The target was a cupin domain protein: MTRIATACRYALAGVPLLMLAACAQPVAAPPQPKVTEVFRGHETALGQPLRFPTHDGTIVVSIYEIPPGARLPVHRHPQQRLAYVLAGQLRVSTPGGQSWNYKPGDVVMEMLDHWHSGETLGTETVRLLVIDQTEGNSPNVELHP

The starting antibody Fv, with heavy and light chains each numbered sequentially: VH: QVQLQESGPGLVKPSETLSLTCTVSGFSVDDSSFHWVRQAPGKGLEWLGVILEEDFTNYNTPFTSRLTISVDTSKNQFSLKLSSVTAADTAVYYCARIYNNGLAHWGQGTLVTVSS VL: EIVLTQSPDFQSVTPKEKVTITCRASQSVIKFLHWYQQKPDQSPKLLIKHANKLVSGIPSRFSGSGSGTDFTLTINSLEAEDAATYYCQQTMGYPLTFGQGTKLEIK

This is the structural model for those sequences.
Amino acid sequence: MTRIATACRYALAGVPLLMLAACAQPVAAPPQPKVTEVFRGHETALGQPLRFPTHDGTIVVSIYEIPPGARLPVHRHPQQRLAYVLAGQLRVSTPGGQSWNYKPGDVVMEMLDHWHSGETLGTETVRLLVIDQTEGNSPNVELHP
Amino acid sequence: QVQLQESGPGLVKPSETLSLTCTVSGFSVDDSSFHWVRQAPGKGLEWLGVILEEDFTNYNTPFTSRLTISVDTSKNQFSLKLSSVTAADTAVYYCARIYNNGLAHWGQGTLVTVSS
Amino acid sequence: EIVLTQSPDFQSVTPKEKVTITCRASQSVIKFLHWYQQKPDQSPKLLIKHANKLVSGIPSRFSGSGSGTDFTLTINSLEAEDAATYYCQQTMGYPLTFGQGTKLEIK
């Protein structure tokens, strides 16, 4: 008799309850929603306080696609923009030489009123879910004069 | 009163460098973006590139190896150099500035002919 | 690069009529689309910014509409002085690009 075979046969012949628990399969947990916090903060990428609309609040949601070799013109946002990187590698830079790199899953909490540009790194098109929180029907983009 | 004025030679030989200057009055060059746009005879407008704050440039793809845009803040000027020119570079060349989200300020243009 | 295709290339028009020029972008430019007028031997002149915002000093017979990929310039009640070439232009991304132009002539 092997010890494994004896343990299972003795469990069938009145072995203590402990042996029955060792043969039981765990019950699968019920499905549950899973929440992952991807961003929490009070500041833009430059450390500025966030600016929320107080009057005539409008939400505009856009999909940006920035192919390899493309670059957004230098611009600024008078009102709060945020973006979620869906695909590709994004570089945001300022004329003064600061830069930030973002990858899929990152949140870009855009700087307010500061000149910047965005471009795709590498060979994959950048896709962004862009959310503008505006007052009125502003396009929320000012090109550098 | 904002004004932009192109200047430079009207005739350039093939394979040489086309060089133009845009003189600006009514504001400072060091806090604005400046664009070069050209138009071949009978053709449409073609954006060449931009300079902003001396360090930021962006050139249209066909010109990346031949084009240099620069600024001289002491003279309130910016310039264009296009190397290795051919007859295809014959055009009216404009300098222009973004104002209120569009190219609102333009020079009057200067014709450059590339010919032997 | 974002290609802008205008229609028509050329149009001969009668004064007082409504004129419509279209511009189609190869990808969305949202509302970052602008219209220019160029008369012979003159520099381009900005007419409309951000698809539908009339520039100060431009006659109210000019208007623009659209967003995304499809845009329209409208001249309500054409005047003889409106004979010119019209260009759309996008500022969504570098390189900045112009449409090929639409030439309007008076019949």

Every structure and binding outcome described here was computed, not measured.

With light Y94M in place, the binder was predicted to bind about as well as the starting design. This CDR-L3 residue kept its backbone hydrogen bond to target R71 and its packing against R71 and P73. Contact with target L72 lapsed, as did the hydrogen bond from heavy E53 to target H144. The starting design remained the parent sequence.

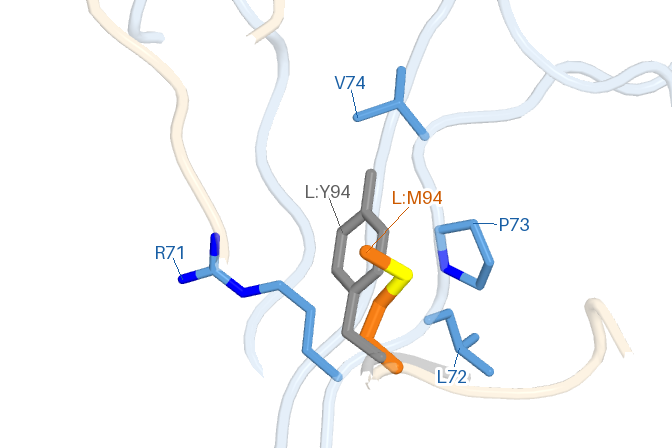
Light Y94M beside target R71, L72, P73 and V74, with the old side chain gray, the new one orange and the target's residues blue. These views use one predicted model apiece and draw its polar contacts as dashes; some don't hold up in repeat predictions, and the text doesn't count them.

The design carrying heavy I98T and light G93A was predicted to engage the target far less strongly than the parent sequence. Heavy I98, in CDR-H3, had rested against target L143 and P145, while light G93 only grazed the target's R71–P73 loop. No reliable pose emerged, so the loss of nonpolar surface at heavy 98 was only a possible cause.

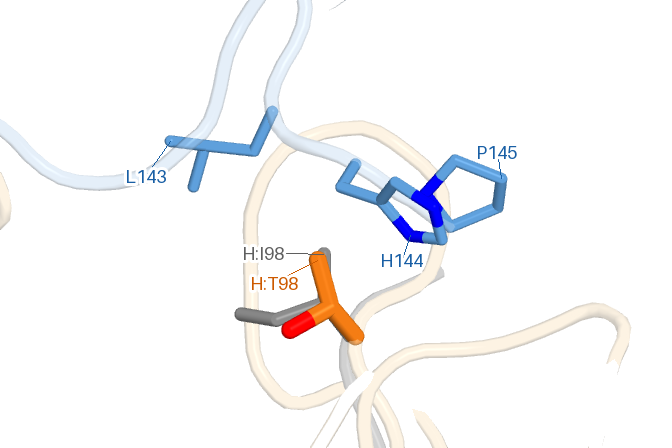
Heavy I98T beside target L143, H144 and P145.

Heavy D31N with heavy N101R was computed to be strongly destabilizing for binding. Heavy D31, in CDR-H1, had scarcely reached the target, but N101, in CDR-H3, had hydrogen-bonded to the backbone of target L143. Arginine may have been too long to preserve that bond, though the complex could not be modelled with confidence.

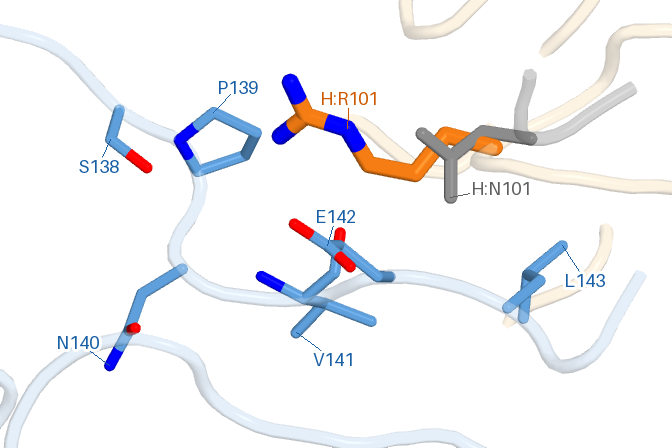
Heavy N101R laid onto the parent's pose, near target S138 through L143.

With heavy F56W and N58D, both in CDR-H2, predicted binding improved. Heavy N58 had only brushed target R71, whereas aspartate formed a salt bridge with it. The tryptophan did not hold the phenylalanine's contacts with target R71 and V74 in this model, and light Y94 lost target L72. Charge pairing was the likelier source of the gain, but neither substitution was tested alone. Both entered the parent sequence.

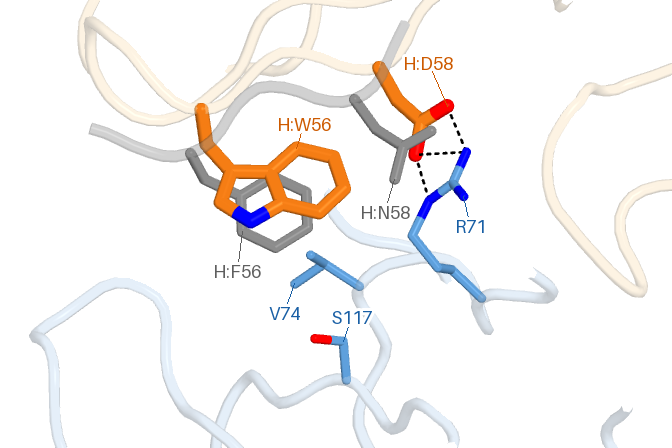
Heavy F56W and N58D beside target R71, V74 and S117.

The heavy I98Y design was expected to bind far more weakly than the parent sequence. Isoleucine's packing against target L143 and P145 gave way to an uncertain pose. This lone substitution marked the position as sensitive, perhaps because a large ring with a hydroxyl fitted poorly against those nonpolar residues.

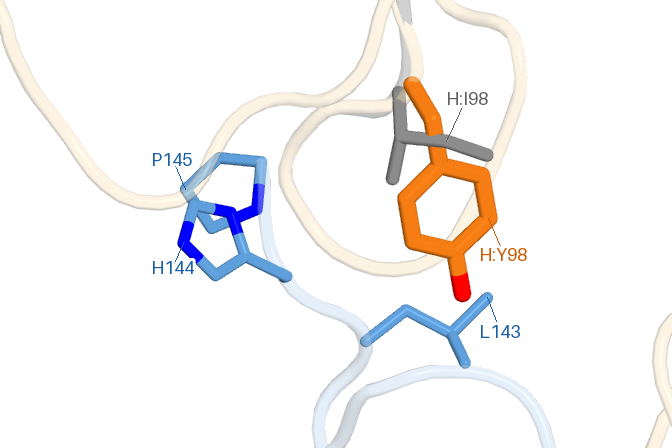
Heavy I98Y laid onto the parent's pose, near target L143, H144 and P145.

Heavy N101Y with light T91E greatly destabilized the modelled binding. Both original residues had held target L143, the asparagine by its backbone and the CDR-L3 threonine by packing. No dependable pose remained. A lost hydrogen bond or a charge placed beside the leucine could each have been responsible.

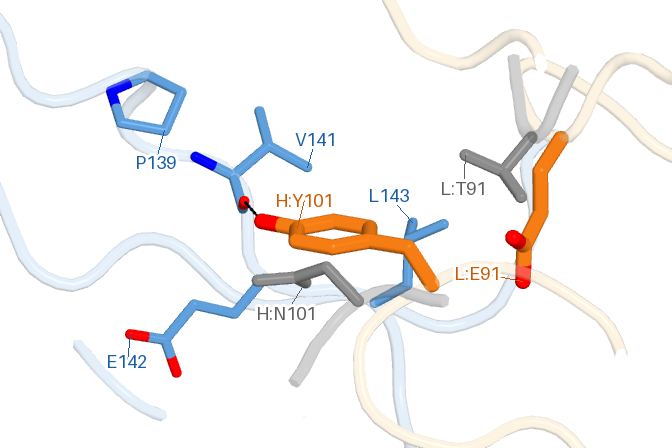
Heavy N101Y and light T91E beside target P139, V141, E142 and L143.

With light T91W and Y94E in place, the binder was predicted to bind much worse. Light T91 had lain against target L143, and Y94 against P73 while bonding to the R71 backbone. The design could not be placed reliably. Tryptophan may have crowded the first site, and glutamate may have been too polar for the second.

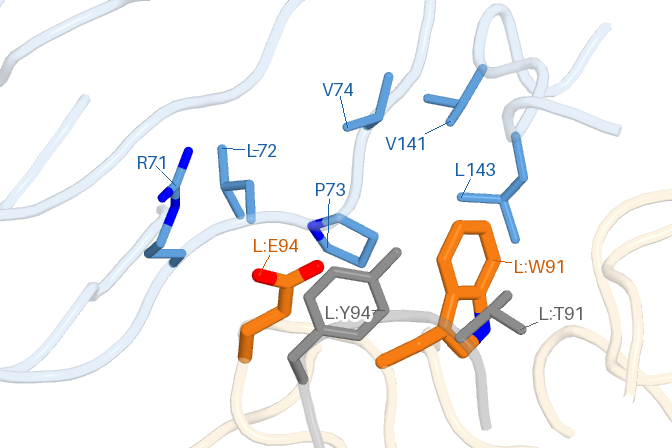
Light T91W and Y94E with target R71 through V74, V141 and L143.

The design with heavy D58P and light I30F engaged the target far less strongly in the prediction. Proline removed the charge that had paired with target R71 and could have distorted CDR-H2, while phenylalanine enlarged a CDR-L1 residue lying against target Y64. The pose was uncertain, and the two effects could not be separated.

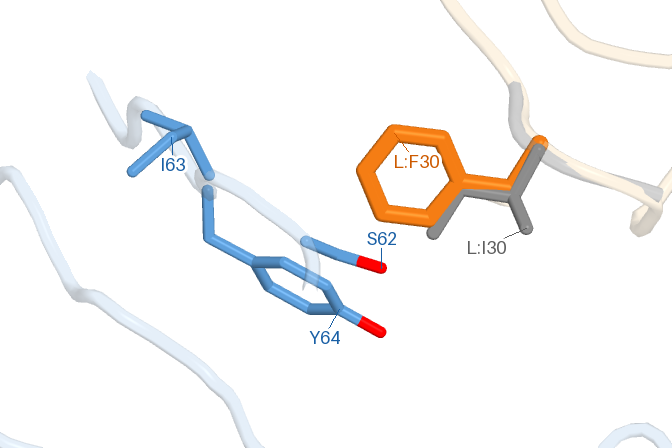
Light I30F laid onto the parent's pose, near target S62, I63 and Y64.

Light G93I was computed to stabilize binding. Glycine had skimmed target R71 and P73, and isoleucine extended these glancing contacts to P67, A70 and L72. Its neighbor, light Y94, also regained packing against target L72. The side chain probably improved the fit of CDR-L3 along this loop, and it joined the parent sequence.

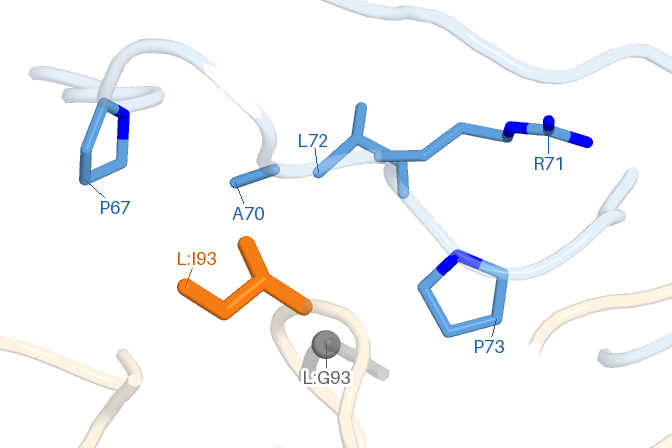
Light G93I beside target P67, A70, R71, L72 and P73.

With heavy W56H and light M92L, predicted binding fell. In the parent's model, heavy W56 now spanned target R71, V74, P95 and S117, but histidine reached only V74, and heavy E53 lost its packing on target P95. Leucine preserved methionine's contact with target Y64, so the smaller ring at heavy 56 seemed the likelier cause.

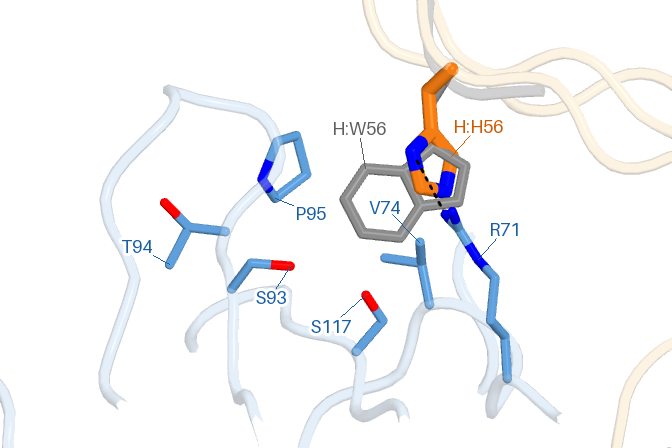
Heavy W56H beside target R71, V74, P95 and S117.

The design bearing heavy E53D and I98F was predicted to hold the target less strongly than the parent sequence. The shorter aspartate lost both the packing against target P95 and the hydrogen bond to H144, while phenylalanine still met target L143 and P145. Heavy S33 also lost its bond to the target H144 backbone, heavy L52 its contact with target P95, and light Y94 its contact with target L72, suggesting a wider shift in fit.

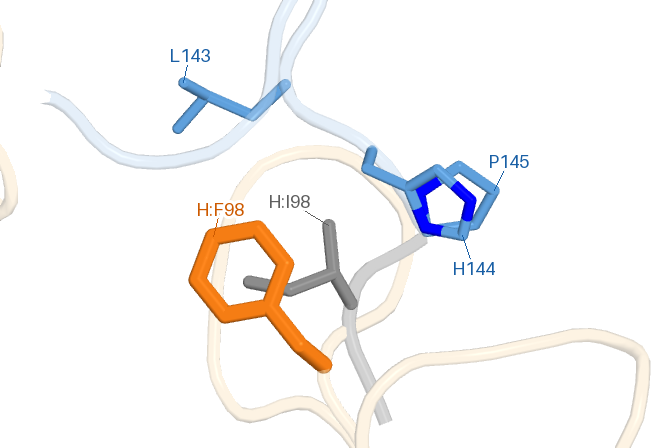
Heavy I98F beside target L143, H144 and P145.

Heavy L103F with light Y94M was stabilizing for the computed binding. Methionine kept the backbone bond to target R71 and the contacts with L72 and P73, and added packing against R71. Meanwhile heavy W56 released target R71, and heavy I98 released target P145. Heavy 103, in CDR-H3, made no lasting target contact before or after, so the contacts did not fully explain the gain. Since Y94M alone had been neutral in the starting design, an indirect effect of F103 or the altered background may have mattered. Both substitutions were carried forward.

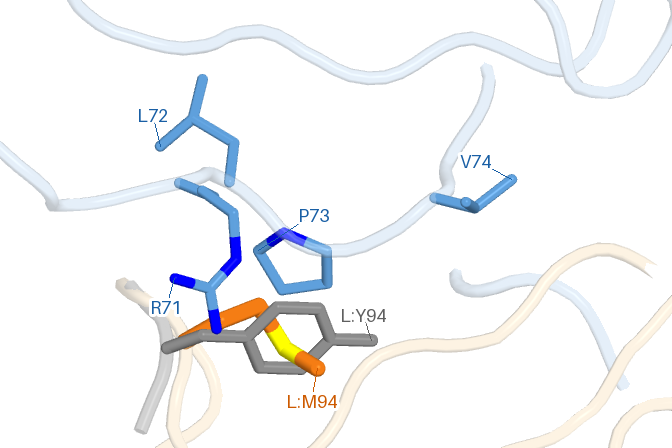
Light Y94M beside target R71, L72, P73 and V74.

With heavy D31I and L52S in place, the binder was expected to bind worse. Heavy 31 stayed peripheral, but L52, in CDR-H2, had touched target V74, P95 and H144, and serine merely grazed V74. Hydrogen bonds from heavy S32 and S33 to the target's last two residues were rearranged, apparently without repaying the lost packing.

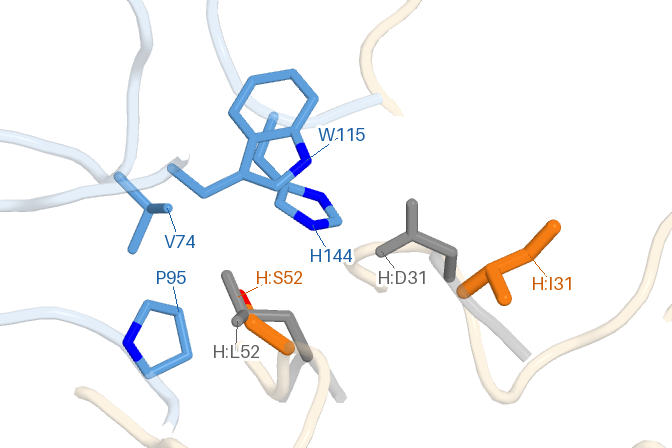
Heavy L52S and D31I with target V74, P95, W115 and H144.

The design with heavy I98H and light T91H was modelled as binding far more weakly than the parent sequence. Both histidines still touched target L143; heavy H98 added a bond to the target H144 backbone, and light H91 reached target P73. However, heavy S33 lost its own bond to that backbone, and light H50 left target P139. Burying two polar rings around a leucine may have cost more than the new contacts returned.

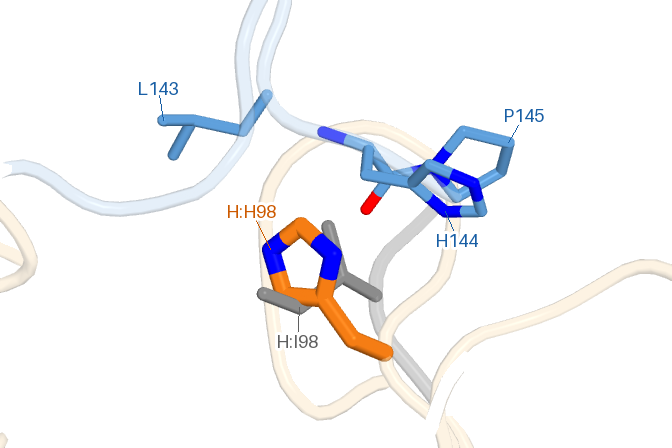
Heavy I98H beside target L143, H144 and P145.

Heavy S33Q with E53M was about neutral for predicted binding. Glutamine, in CDR-H1, gave up serine's side-chain bond to target P145 but kept its other hydrogen bonds and packed against target H144. Methionine retained contact with target P95 without the bond to H144. Target R71 gained contacts with heavy W56 and the heavy T57 backbone, and lost packing from heavy D58. These exchanges seemed to cancel, and the parent sequence stood.

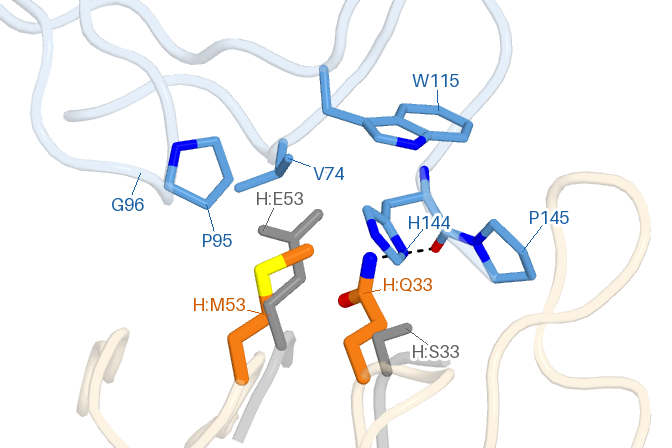
Heavy S33Q and E53M with target V74, P95, G96, W115, H144 and P145.

The best design carried heavy F56W, N58D and L103F with light G93I and Y94M. It was predicted to bind far better than the start, with moderate confidence in its modelled interface.

Its sequence was: VH: QVQLQESGPGLVKPSETLSLTCTVSGFSVDDSSFHWVRQAPGKGLEWLGVILEEDWTDYNTPFTSRLTISVDTSKNQFSLKLSSVTAADTAVYYCARIYNNGFAHWGQGTLVTVSS VL: EIVLTQSPDFQSVTPKEKVTITCRASQSVIKFLHWYQQKPDQSPKLLIKHANKLVSGIPSRFSGSGSGTDFTLTINSLEAEDAATYYCQQTMIMPLTFGQGTKLEIK

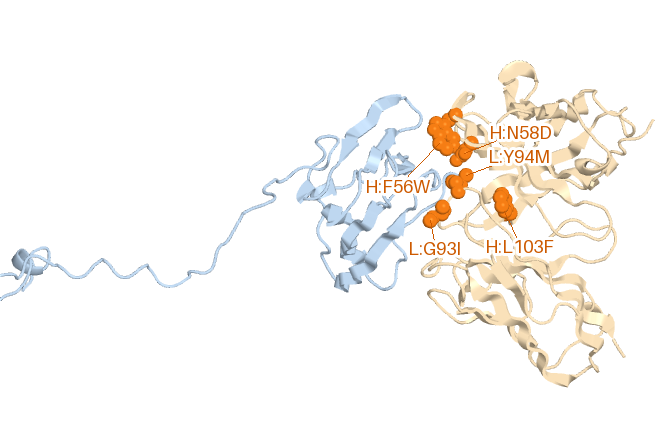
The whole final complex, with the target pale blue, the binder pale orange and side chains that differ from the start as orange spheres.

The predictions favored a binder that held both the target's C-terminal tail and its P67–V74 loop. At the tail, they favored isoleucine at heavy 98 and a small threonine at light 91 against target L143, with compact polar residues at heavy 33 and 101 bonding to the backbone, although heavy 33 also tolerated glutamine in one pairing. The rings of light F32 and H50 covered target V141 and P139. Along the loop, the preferred arrangement was an acid at heavy 58 facing target R71, nonpolar side chains at light 93 and 94, and leucine and a large aromatic at heavy 52 and 56 over target V74 and P95. Heavy 53 appeared to need the length to reach target P95 more than it needed a charge, and light I30 and M92 supplied nonpolar packing against target Y64.

The predictions disfavored designs that put rings, charges or added polarity around target L143, replaced heavy N101 with something bulky, placed proline at heavy 58, or shrank heavy 52, 53 or 56. Most of these preferences came from paired substitutions, so their assignment to single positions remained an inference.